# A nanobody against a putative MmcQ-like protein

The target is a putative MmcQ-like protein from Ketogulonicigenium.

Target sequence: MMQSIDLHAVTFEHAGAKLGVAMTQPFGPGADVFKLRDKMFCMTMTYQGAPAVTLKCDPERSRFLRDIHPSIIPGYHMNKQHWITVTAGPGVDADLLRFLLDEAYTLIWQSLPKAQRPPLAPG

Starting nanobody binder, numbered sequentially along the chain: EVQLVESGGGLVQAGGSLRLSCVASGIGSGLQYVAWYRQPPGNERDWVATIIVDDINYADSVKGRFTVSRDNAKNTLYLQMNSLEPEDTATYYCWDLLPDIWGQGTLVTVSS

Computed backbone of the complex, before any changes:
Amino acid sequence: MMQSIDLHAVTFEHAGAKLGVAMTQPFGPGADVFKLRDKMFCMTMTYQGAPAVTLKCDPERSRFLRDIHPSIIPGYHMNKQHWITVTAGPGVDADLLRFLLDEAYTLIWQSLPKAQRPPLAPG
Amino acid sequence: EVQLVESGGGLVQAGGSLRLSCVASGIGSGLQYVAWYRQPPGNERDWVATIIVDDINYADSVKGRFTVSRDNAKNTLYLQMNSLEPEDTATYYCWDLLPDIWGQGTLVTVSS
Repeated sequence: MMQSIDLHAVTFEHAGAKLGVAMTQPFGPGADVFKLRDKMFCMTMTYQGAPAVTLKCDPERSRFLRDIHPSIIPGYHMNKQHWITVTAGPGVDADLLRFLLDEAYTLIWQSLPKAQRPPLAPG
Repeated sequence: EVQLVESGGGLVQAGGSLRLSCVASGIGSGLQYVAWYRQPPGNERDWVATIIVDDINYADSVKGRFTVSRDNAKNTLYLQMNSLEPEDTATYYCWDLLPDIWGQGTLVTVSS
């Protein structure tokens, strides 16, 4: 049995706690989409029968992560946006996933007009 | 720029069948993160069926009667609806997660 983290549980706890985040199930009960001001930054899903998380990622970080983690694959992208899909595998632990979730949230936060940005959490 | 256009709606007798189409222009999610919804008259939009990459799921109310599929060469999402019932009467919408857009809808009316 391969060791793996609970990708969905980490995502529910970490992304769900971020300021201004709403969770919806636009695909029904099989996937949860996390949004800041109506813009998605991550989604829990099933990929090839196993838990996965798709999240927004800086293009340079995406290339680096995919080069060193076999279980991180391209989600999809159009034009200037990039997404990765994270599955369980070597080097993918809860700390990495939380870091990637923070980065995904920050990318959406930075894309918002200043008046729509939630305050960054103290500390 | 991504646009979704539904077609194939109409009036059909209970027990009948219809095939809805949703043509996507532009890249969107490449039909990888898509869903069908429906809005019965005077009600909220309800989820019907989903394709997430290779995973397909259906709402319990349509399971066994509706089949979702896609043709990537035509950039088209389909909903085959069989054994239609009056409660299937609704405006049907396709939806693409990224960039989170809806089509304009196509009306399906099922008469008894």

All structures and binding effects here are computed, and none has been tested by experiment.

## CDR1 and CDR2 against the target's strands

Step 1. Binder Y33, in CDR1, rests on target F27, M43 and M45. Is Y33G a good idea or a bad idea for binding?

Prediction: Bad idea; binding drops sharply. The variant finds no reliable position on the target. Glycine probably leaves these hydrophobic side chains uncovered and may loosen the loop. The starting design remains the parent, the best design so far and the basis for the next edit.

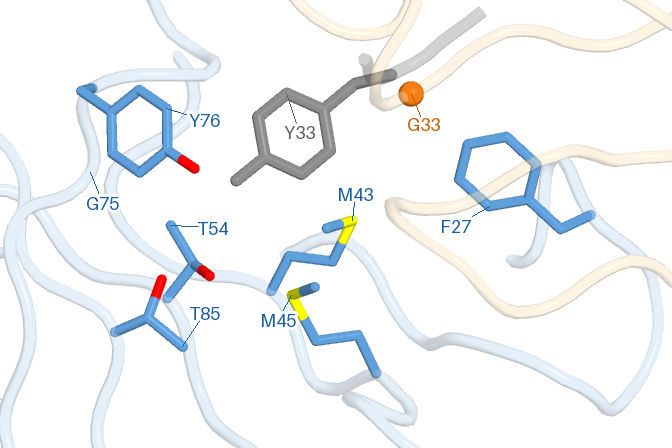
Y33G near target F27, M43 and M45, with the old side chain gray, the new one orange and target residues blue. Throughout, dashed lines are the polar contacts of just the one model drawn; the text follows the consensus of the predictions, so the two can differ.

Step 2. Binder D55, in CDR2, lies against target T46. Should we expect D55N to leave binding intact, or change it?

Prediction: Change it, for the better. N55 keeps that contact, while binder Q32 reaches target Y76 and binder D54 gains a hydrogen bond to the backbone of target Q48. Removing a negative charge beside D54 may help the loop settle. This variant becomes the parent.

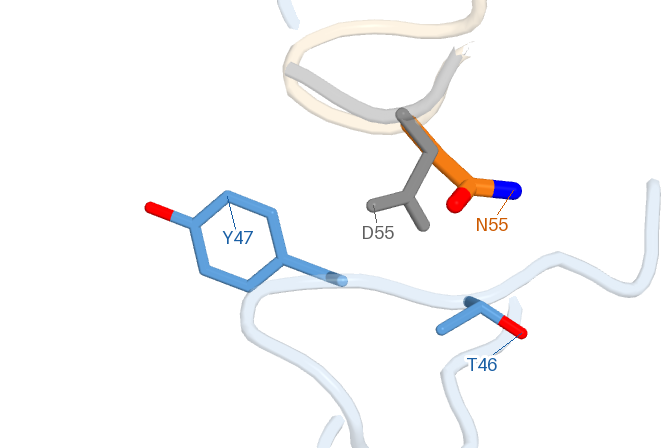
D55N beside target T46 and Y47.

Step 3. Binder V53, in CDR2, touches target Y47 and Y76. Is the interaction likely to be reinforced by V53G?

Prediction: No, likely undermined severely. No dependable complex emerges. The target's aromatic rings probably need a nonpolar partner here, and glycine offers none while making the backbone more flexible. The parent keeps V53.

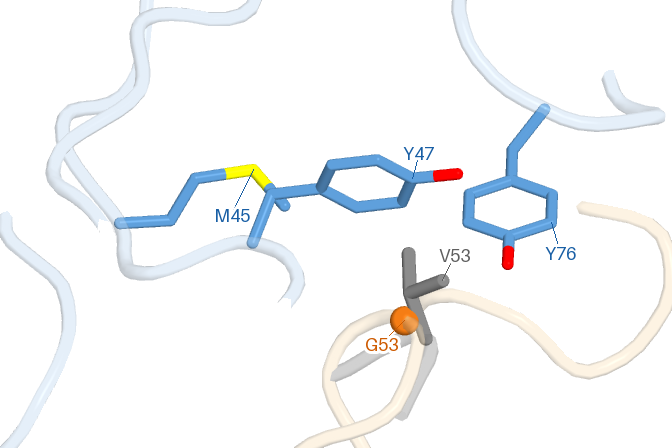
V53G with target M45, Y47 and Y76.

Step 4. In the parent, Y33 contacts target F27, M43 and Y76 and hydrogen-bonds to the Y76 backbone, while binder V53 meets target Y47 and Y76. Y33R with V53M: good idea or bad idea?

Prediction: Good idea; affinity rises. R33 still touches target F27 and M43, and now hydrogen-bonds to target T54, T85 and the G75 backbone. M53 lies on target M45 and Y47, and binder N57 gains a bond to the target P29 backbone. Arginine's nonpolar stem and polar tip plausibly suit this mixed surface, although neither edit can be credited alone. Both carry forward.

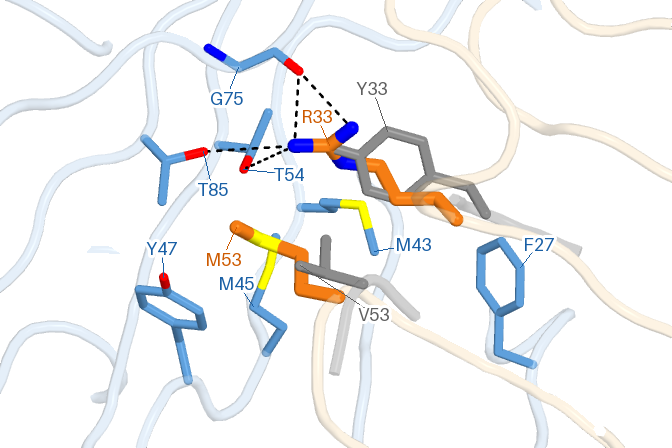
Y33R and V53M among target F27, M43, M45, Y47, T54, G75 and T85.

## Around target Y76, M78 and Q48

Step 5. Binder G26 has no lasting target contact, and binder G28 grazes target M78. R33 holds the contacts just described, and L98, in CDR3, sits against target M40, Y76 and W83. Would G26A, G28D, R33H and L98H together leave binding intact, or change it?

Prediction: Change it, much for the worse. A26 stays clear of the target and D28 meets target M78. H33 touches target F27, M43 and Y76 without arginine's hydrogen bonds, while H98 makes no steady contact. The losses at 33 and 98 are plausible causes, but the edits cannot be separated. None is kept.

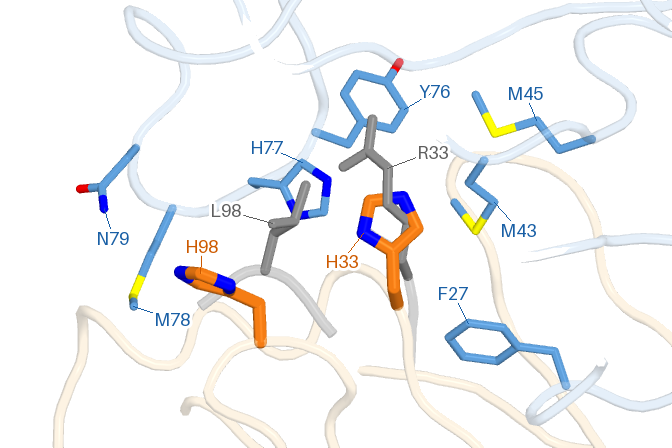
R33H and L98H near target F27, M43, Y76 and M78.

Step 6. Binder D54, in CDR2, leans on target Y47 and hydrogen-bonds to the target Q48 backbone. Is D54Q likely to reinforce the interaction?

Prediction: No, it likely undermines it. Q54 only brushes target Q48, and binder I52 loses touch with target M43. The shorter, charged aspartate may be better placed to bond with that backbone. D54 stays.

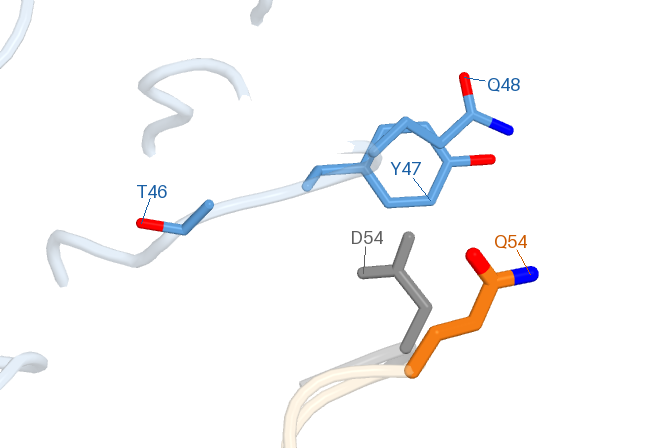
D54Q beside target T46, Y47 and Q48.

Step 7. Binder G30, in CDR1, makes no consistent contact, while P99, in CDR3, rests on target Y76. Is combining G30W and P99Y a good or a bad idea?

Prediction: Bad idea; binding falls steeply. The variant has no convincing bound arrangement, so contacts cannot show which edit is responsible. Either large ring could crowd the interface, and replacing glycine or proline could reshape a loop. Both edits are dropped.

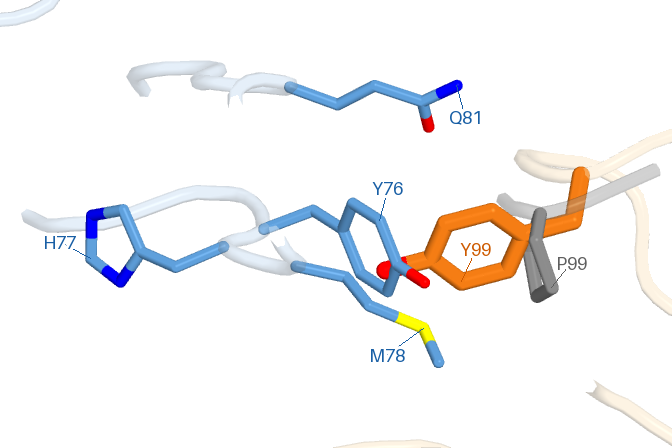
P99Y, laid onto the parent's pose, near target Y76, H77, M78 and Q81.

## The target loop carrying F27 and P29

Step 8. Binder N57, in CDR2, hydrogen-bonds to the backbone of target P29. Should we expect N57W to preserve binding, or change it?

Prediction: Change it, greatly for the worse. The binder can no longer be placed with confidence. Tryptophan is probably too bulky to stand in for a small amide against this loop. The parent keeps N57.

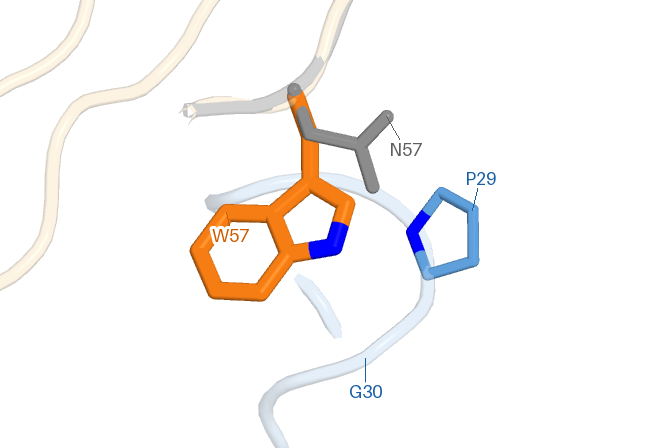
N57W, overlaid on the parent's pose, beside target P29 and G30.

Step 9. Binder S29 has no stable contact. Binder V34 skims target F27, while A35 and T50 press against it, T50 also hydrogen-bonding to its backbone. Are S29E, V34F, A35V and T50S together likely to reinforce the interaction?

Prediction: No, they likely undermine it badly. E29 only grazes target P74 through H77, and F34 has no steady contact. V35 still meets target F27, but S50 hardly does and lacks the hydrogen bond. A looser hold on F27 may contribute, though no edit is isolated. The parent is unchanged.

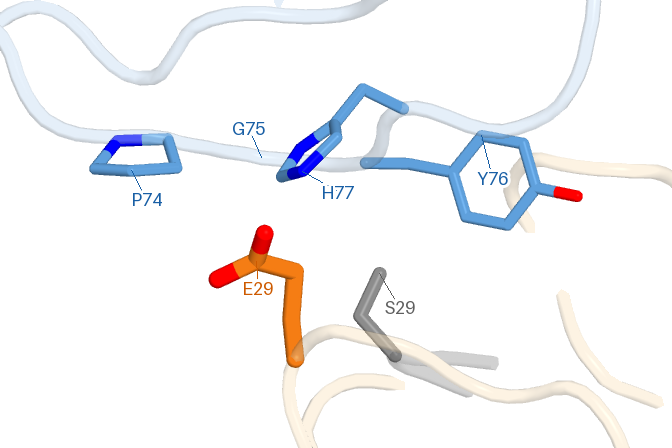
S29E alongside target P74, G75, Y76 and H77.

Step 10. Binder I52, in CDR2, nestles against target F27, M43 and M45. I52T: good idea or bad idea for binding?

Prediction: Bad idea; affinity drops a long way. No trustworthy complex forms in the model. Threonine is branched like isoleucine but smaller and polar, probably a poor match for phenylalanine and methionine. I52 stays.

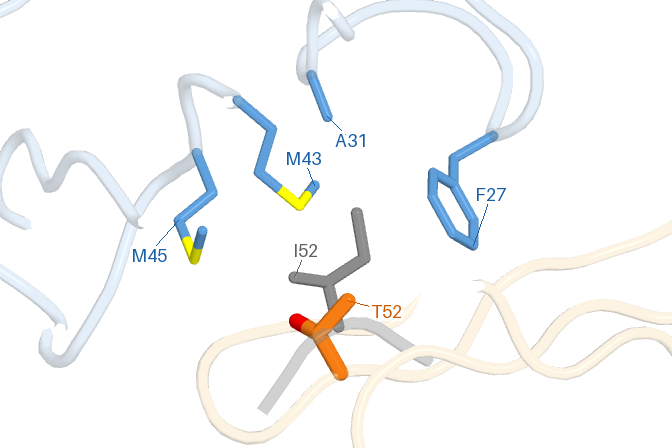
I52T, placed on the parent's pose, with target F27, M43 and M45.

## Contacts made by CDR3 and CDR2

Step 11. Binder L98 contacts target M40, Y76 and W83. Should L98F leave binding intact, or change it?

Prediction: Change it, for the better. F98 lies against target T54, Y76 and W83. A broad hydrophobic ring probably fits these aromatic neighbours well enough to outweigh losses elsewhere: binder R33 and I52 slip off target M43, and binder A35 eases away from target F27. F98 joins the parent.

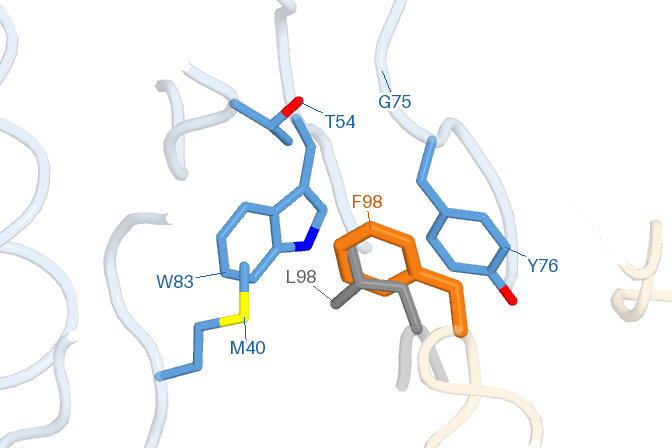
L98F among target M40, T54, Y76 and W83.

Step 12. Binder T50 touches target F27 and hydrogen-bonds to its backbone. Is the interaction likely to be reinforced by T50R?

Prediction: No, likely undermined by a wide margin. The variant settles into no clear binding position. In this parent the long, positive side chain may be hard to accommodate, perhaps because binder R33 also sits against target F27. The edit is not kept.

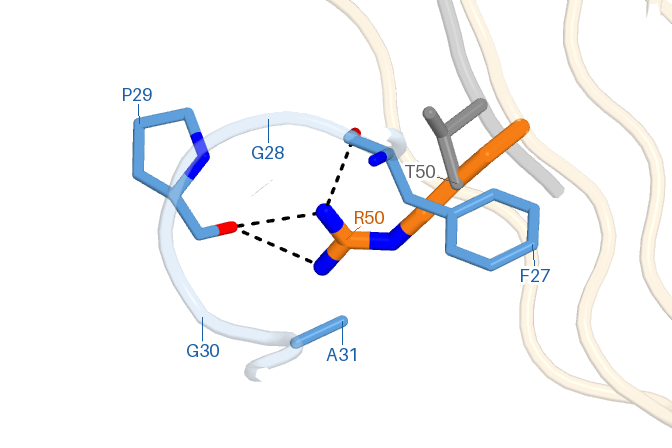
T50R beside the target loop from F27 to A31.

Step 13. Binder N55 now only brushes target T46. Is N55D, which restores the starting residue, a good or a bad idea?

Prediction: Bad idea; binding drops. D55 makes fuller contact with target T46, but binder N57 loses its bond to the target P29 backbone. Together with step 2, this suggests that a neutral side chain at 55 matters more than close packing. The parent keeps N55.

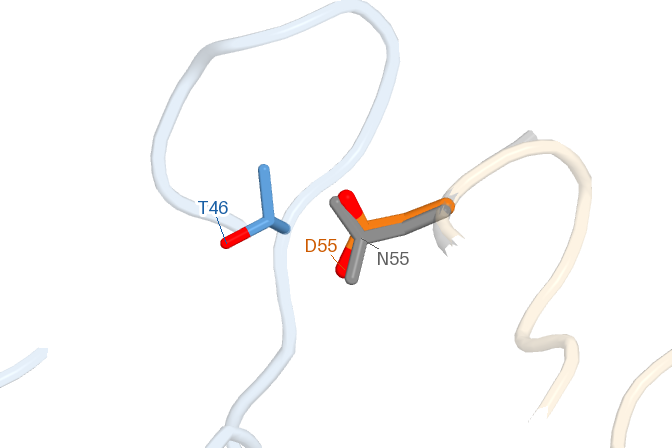
N55D next to target T46.

## The binder residues surrounding target F27

Step 14. Binder A35, in CDR1, lightly touches target P26 and F27, and binder N57 bonds to the target P29 backbone. Would A35W with N57D leave binding as it is, or change it?

Prediction: Change it, far for the worse. There is no reliable complex to inspect. Tryptophan may take up space the target loop needs, and aspartate cannot donate a hydrogen bond to a backbone carbonyl as asparagine can. Either could be responsible, and neither is kept.

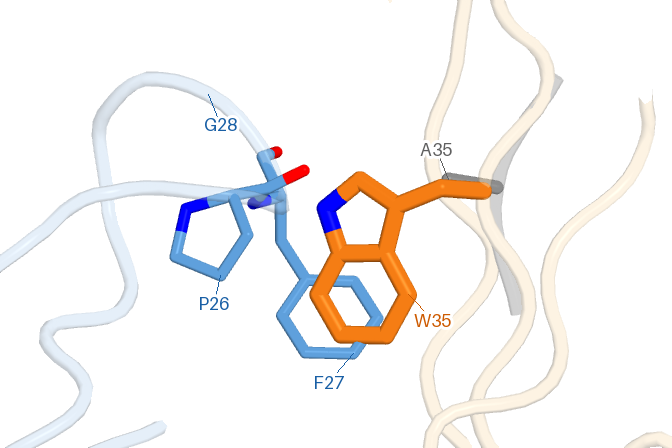
A35W, superimposed on the parent's pose, with target P26, F27 and G28.

Step 15. Binder G30 has no lasting contact, and R33 rests on target F27 and M45 while bonding to target T54, T85 and the G75 backbone. Binder T50 holds target F27 by packing and a backbone hydrogen bond, and binder M53 touches target Y47. Are G30S, R33Y, T50R and M53V together likely to reinforce the interaction?

Prediction: Yes, likely reinforced. R50 lies against target F27 and hydrogen-bonds to the backbone at both F27 and P29, while binder N57 gives up its P29 bond. Y33 meets target F27 and M43, V53 meets target Y47, and S30 grazes target Y76.

T50R alone is strongly disfavored in step 12, so its effect appears to depend on the accompanying edits. Removing R33 may relieve crowding or charge repulsion, though no variant isolates this. All four edits carry forward.

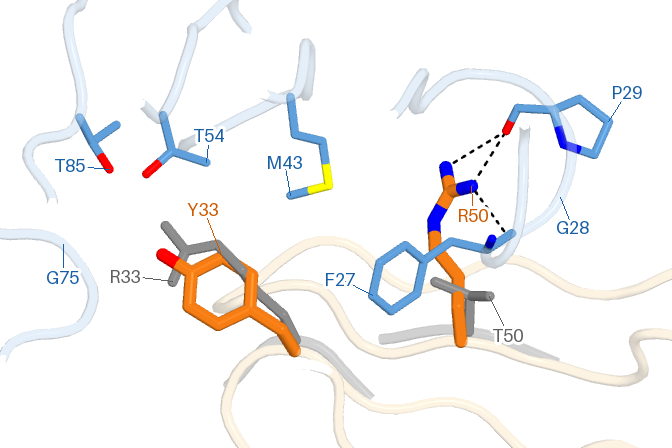
R33Y and T50R with target F27, P29, M43, T54 and T85.

Step 16. Binder A35 again sits snugly against target F27. A35F: good idea or bad idea?

Prediction: Bad idea; binding falls sharply. The model yields no well-defined complex. Phenylalanine probably intrudes on the room target F27 occupies, consistent with the poor showing of the combinations containing valine or tryptophan here. A35 stays.

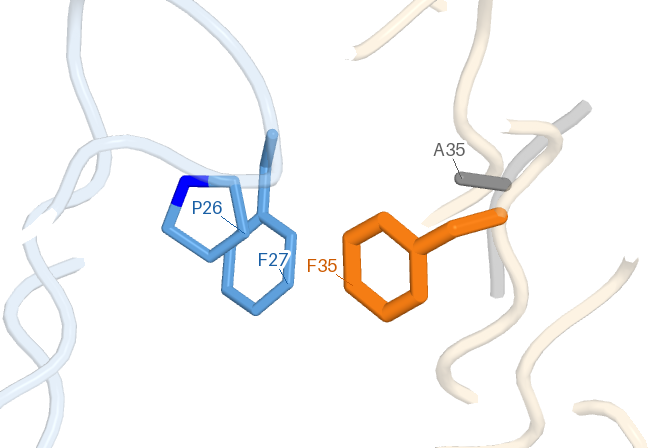
A35F beside target P26 and F27.

Step 17. Binder N57 now only skims target P29, and L97, in CDR3, rests on target F27 and M40. Should we expect N57Y with L97S to leave binding intact, or change it?

Prediction: Change it, much for the worse. The binder's placement becomes uncertain. Serine likely gives up hydrophobic contact, while tyrosine may crowd the target loop, and their shares of the loss are unknown. The parent is unchanged.

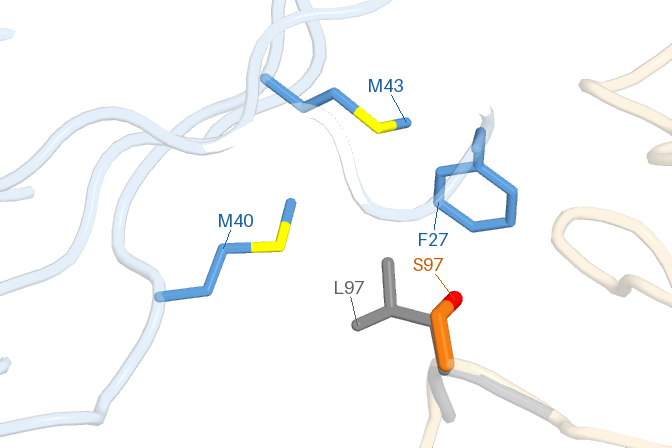
L97S, laid onto the parent's pose, near target F27, M40 and M43.

Step 18. With binder L97 still against target F27 and M40, is L97Y likely to reinforce the interaction?

Prediction: No, it likely undermines it severely. Y97 keeps both contacts and reaches target K35, but binder A35 loses target F27. The larger ring may shift the fit around F27, though the contacts do not explain so large a drop. L97 stays.

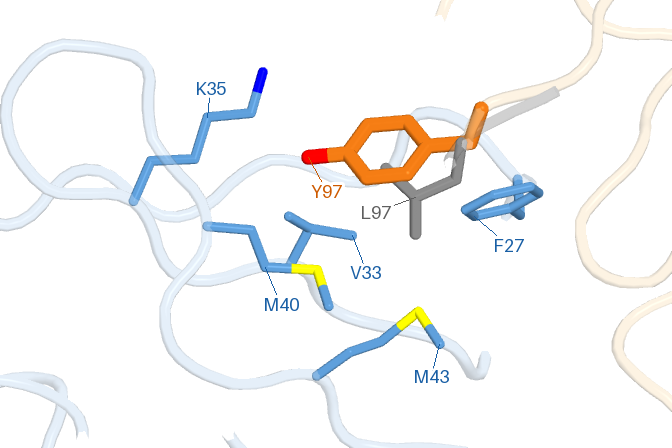
L97Y among target F27, V33, K35, M40 and M43.

Step 19. Binder S30 and N57 brush target Y76 and P29, respectively. Binder Y33 contacts target F27 and M43, and binder I52 contacts target F27 and M45. Are S30D, Y33L, I52F and N57V together a good or a bad idea?

Prediction: Bad idea; affinity drops steeply. No credible bound arrangement appears. Positions 33 and 52 remain hydrophobic, so their altered shapes may be the trouble, but the other edits could matter too. None is kept.

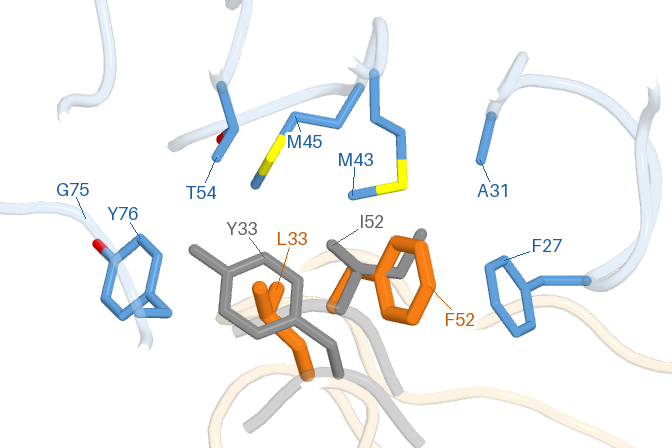
I52F and Y33L near target F27, M43, M45 and Y76.

## What this target wants from a binder

The best design overall comes from step 15 and is predicted to bind far better than the start, with a confidently modelled interface. Its net edits are G30S, T50R, D55N and L98F.

Final sequence: EVQLVESGGGLVQAGGSLRLSCVASGIGSSLQYVAWYRQPPGNERDWVARIIVDNINYADSVKGRFTVSRDNAKNTLYLQMNSLEPEDTATYYCWDLFPDIWGQGTLVTVSS

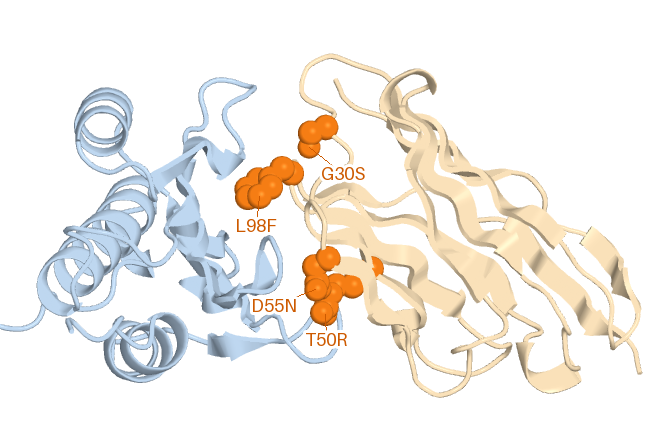
The final complex, with the target pale blue, the binder pale orange and side chains that differ from the start as orange spheres.

The predictions favor a close, mostly hydrophobic fit around target F27, supplied by binder Y33, A35, W47, R50, I52, W95 and L97. Position 35 does best small, 52 as isoleucine and 97 as leucine, while 33 takes a substantial side chain such as tyrosine or arginine. Binder Y37, W47 and R50 hydrogen-bond to the backbone of the same target loop. Y37, W47 and W95 are never edited, so their value is inferred from contacts alone.

Beyond that loop, the predictions favor phenylalanine at binder position 98 against target Y76 and W83. Along target T46 to Q48, they favor valine or methionine at binder position 53, aspartate at 54 and neutral asparagine at 55.

They argue against glycine at binder position 33 or 53, threonine at 52, tyrosine at 97 and large rings at 35 or 57. Arginine appears in favored designs at either 33 or 50, but the variant carrying both fares poorly, so these positions are best chosen together.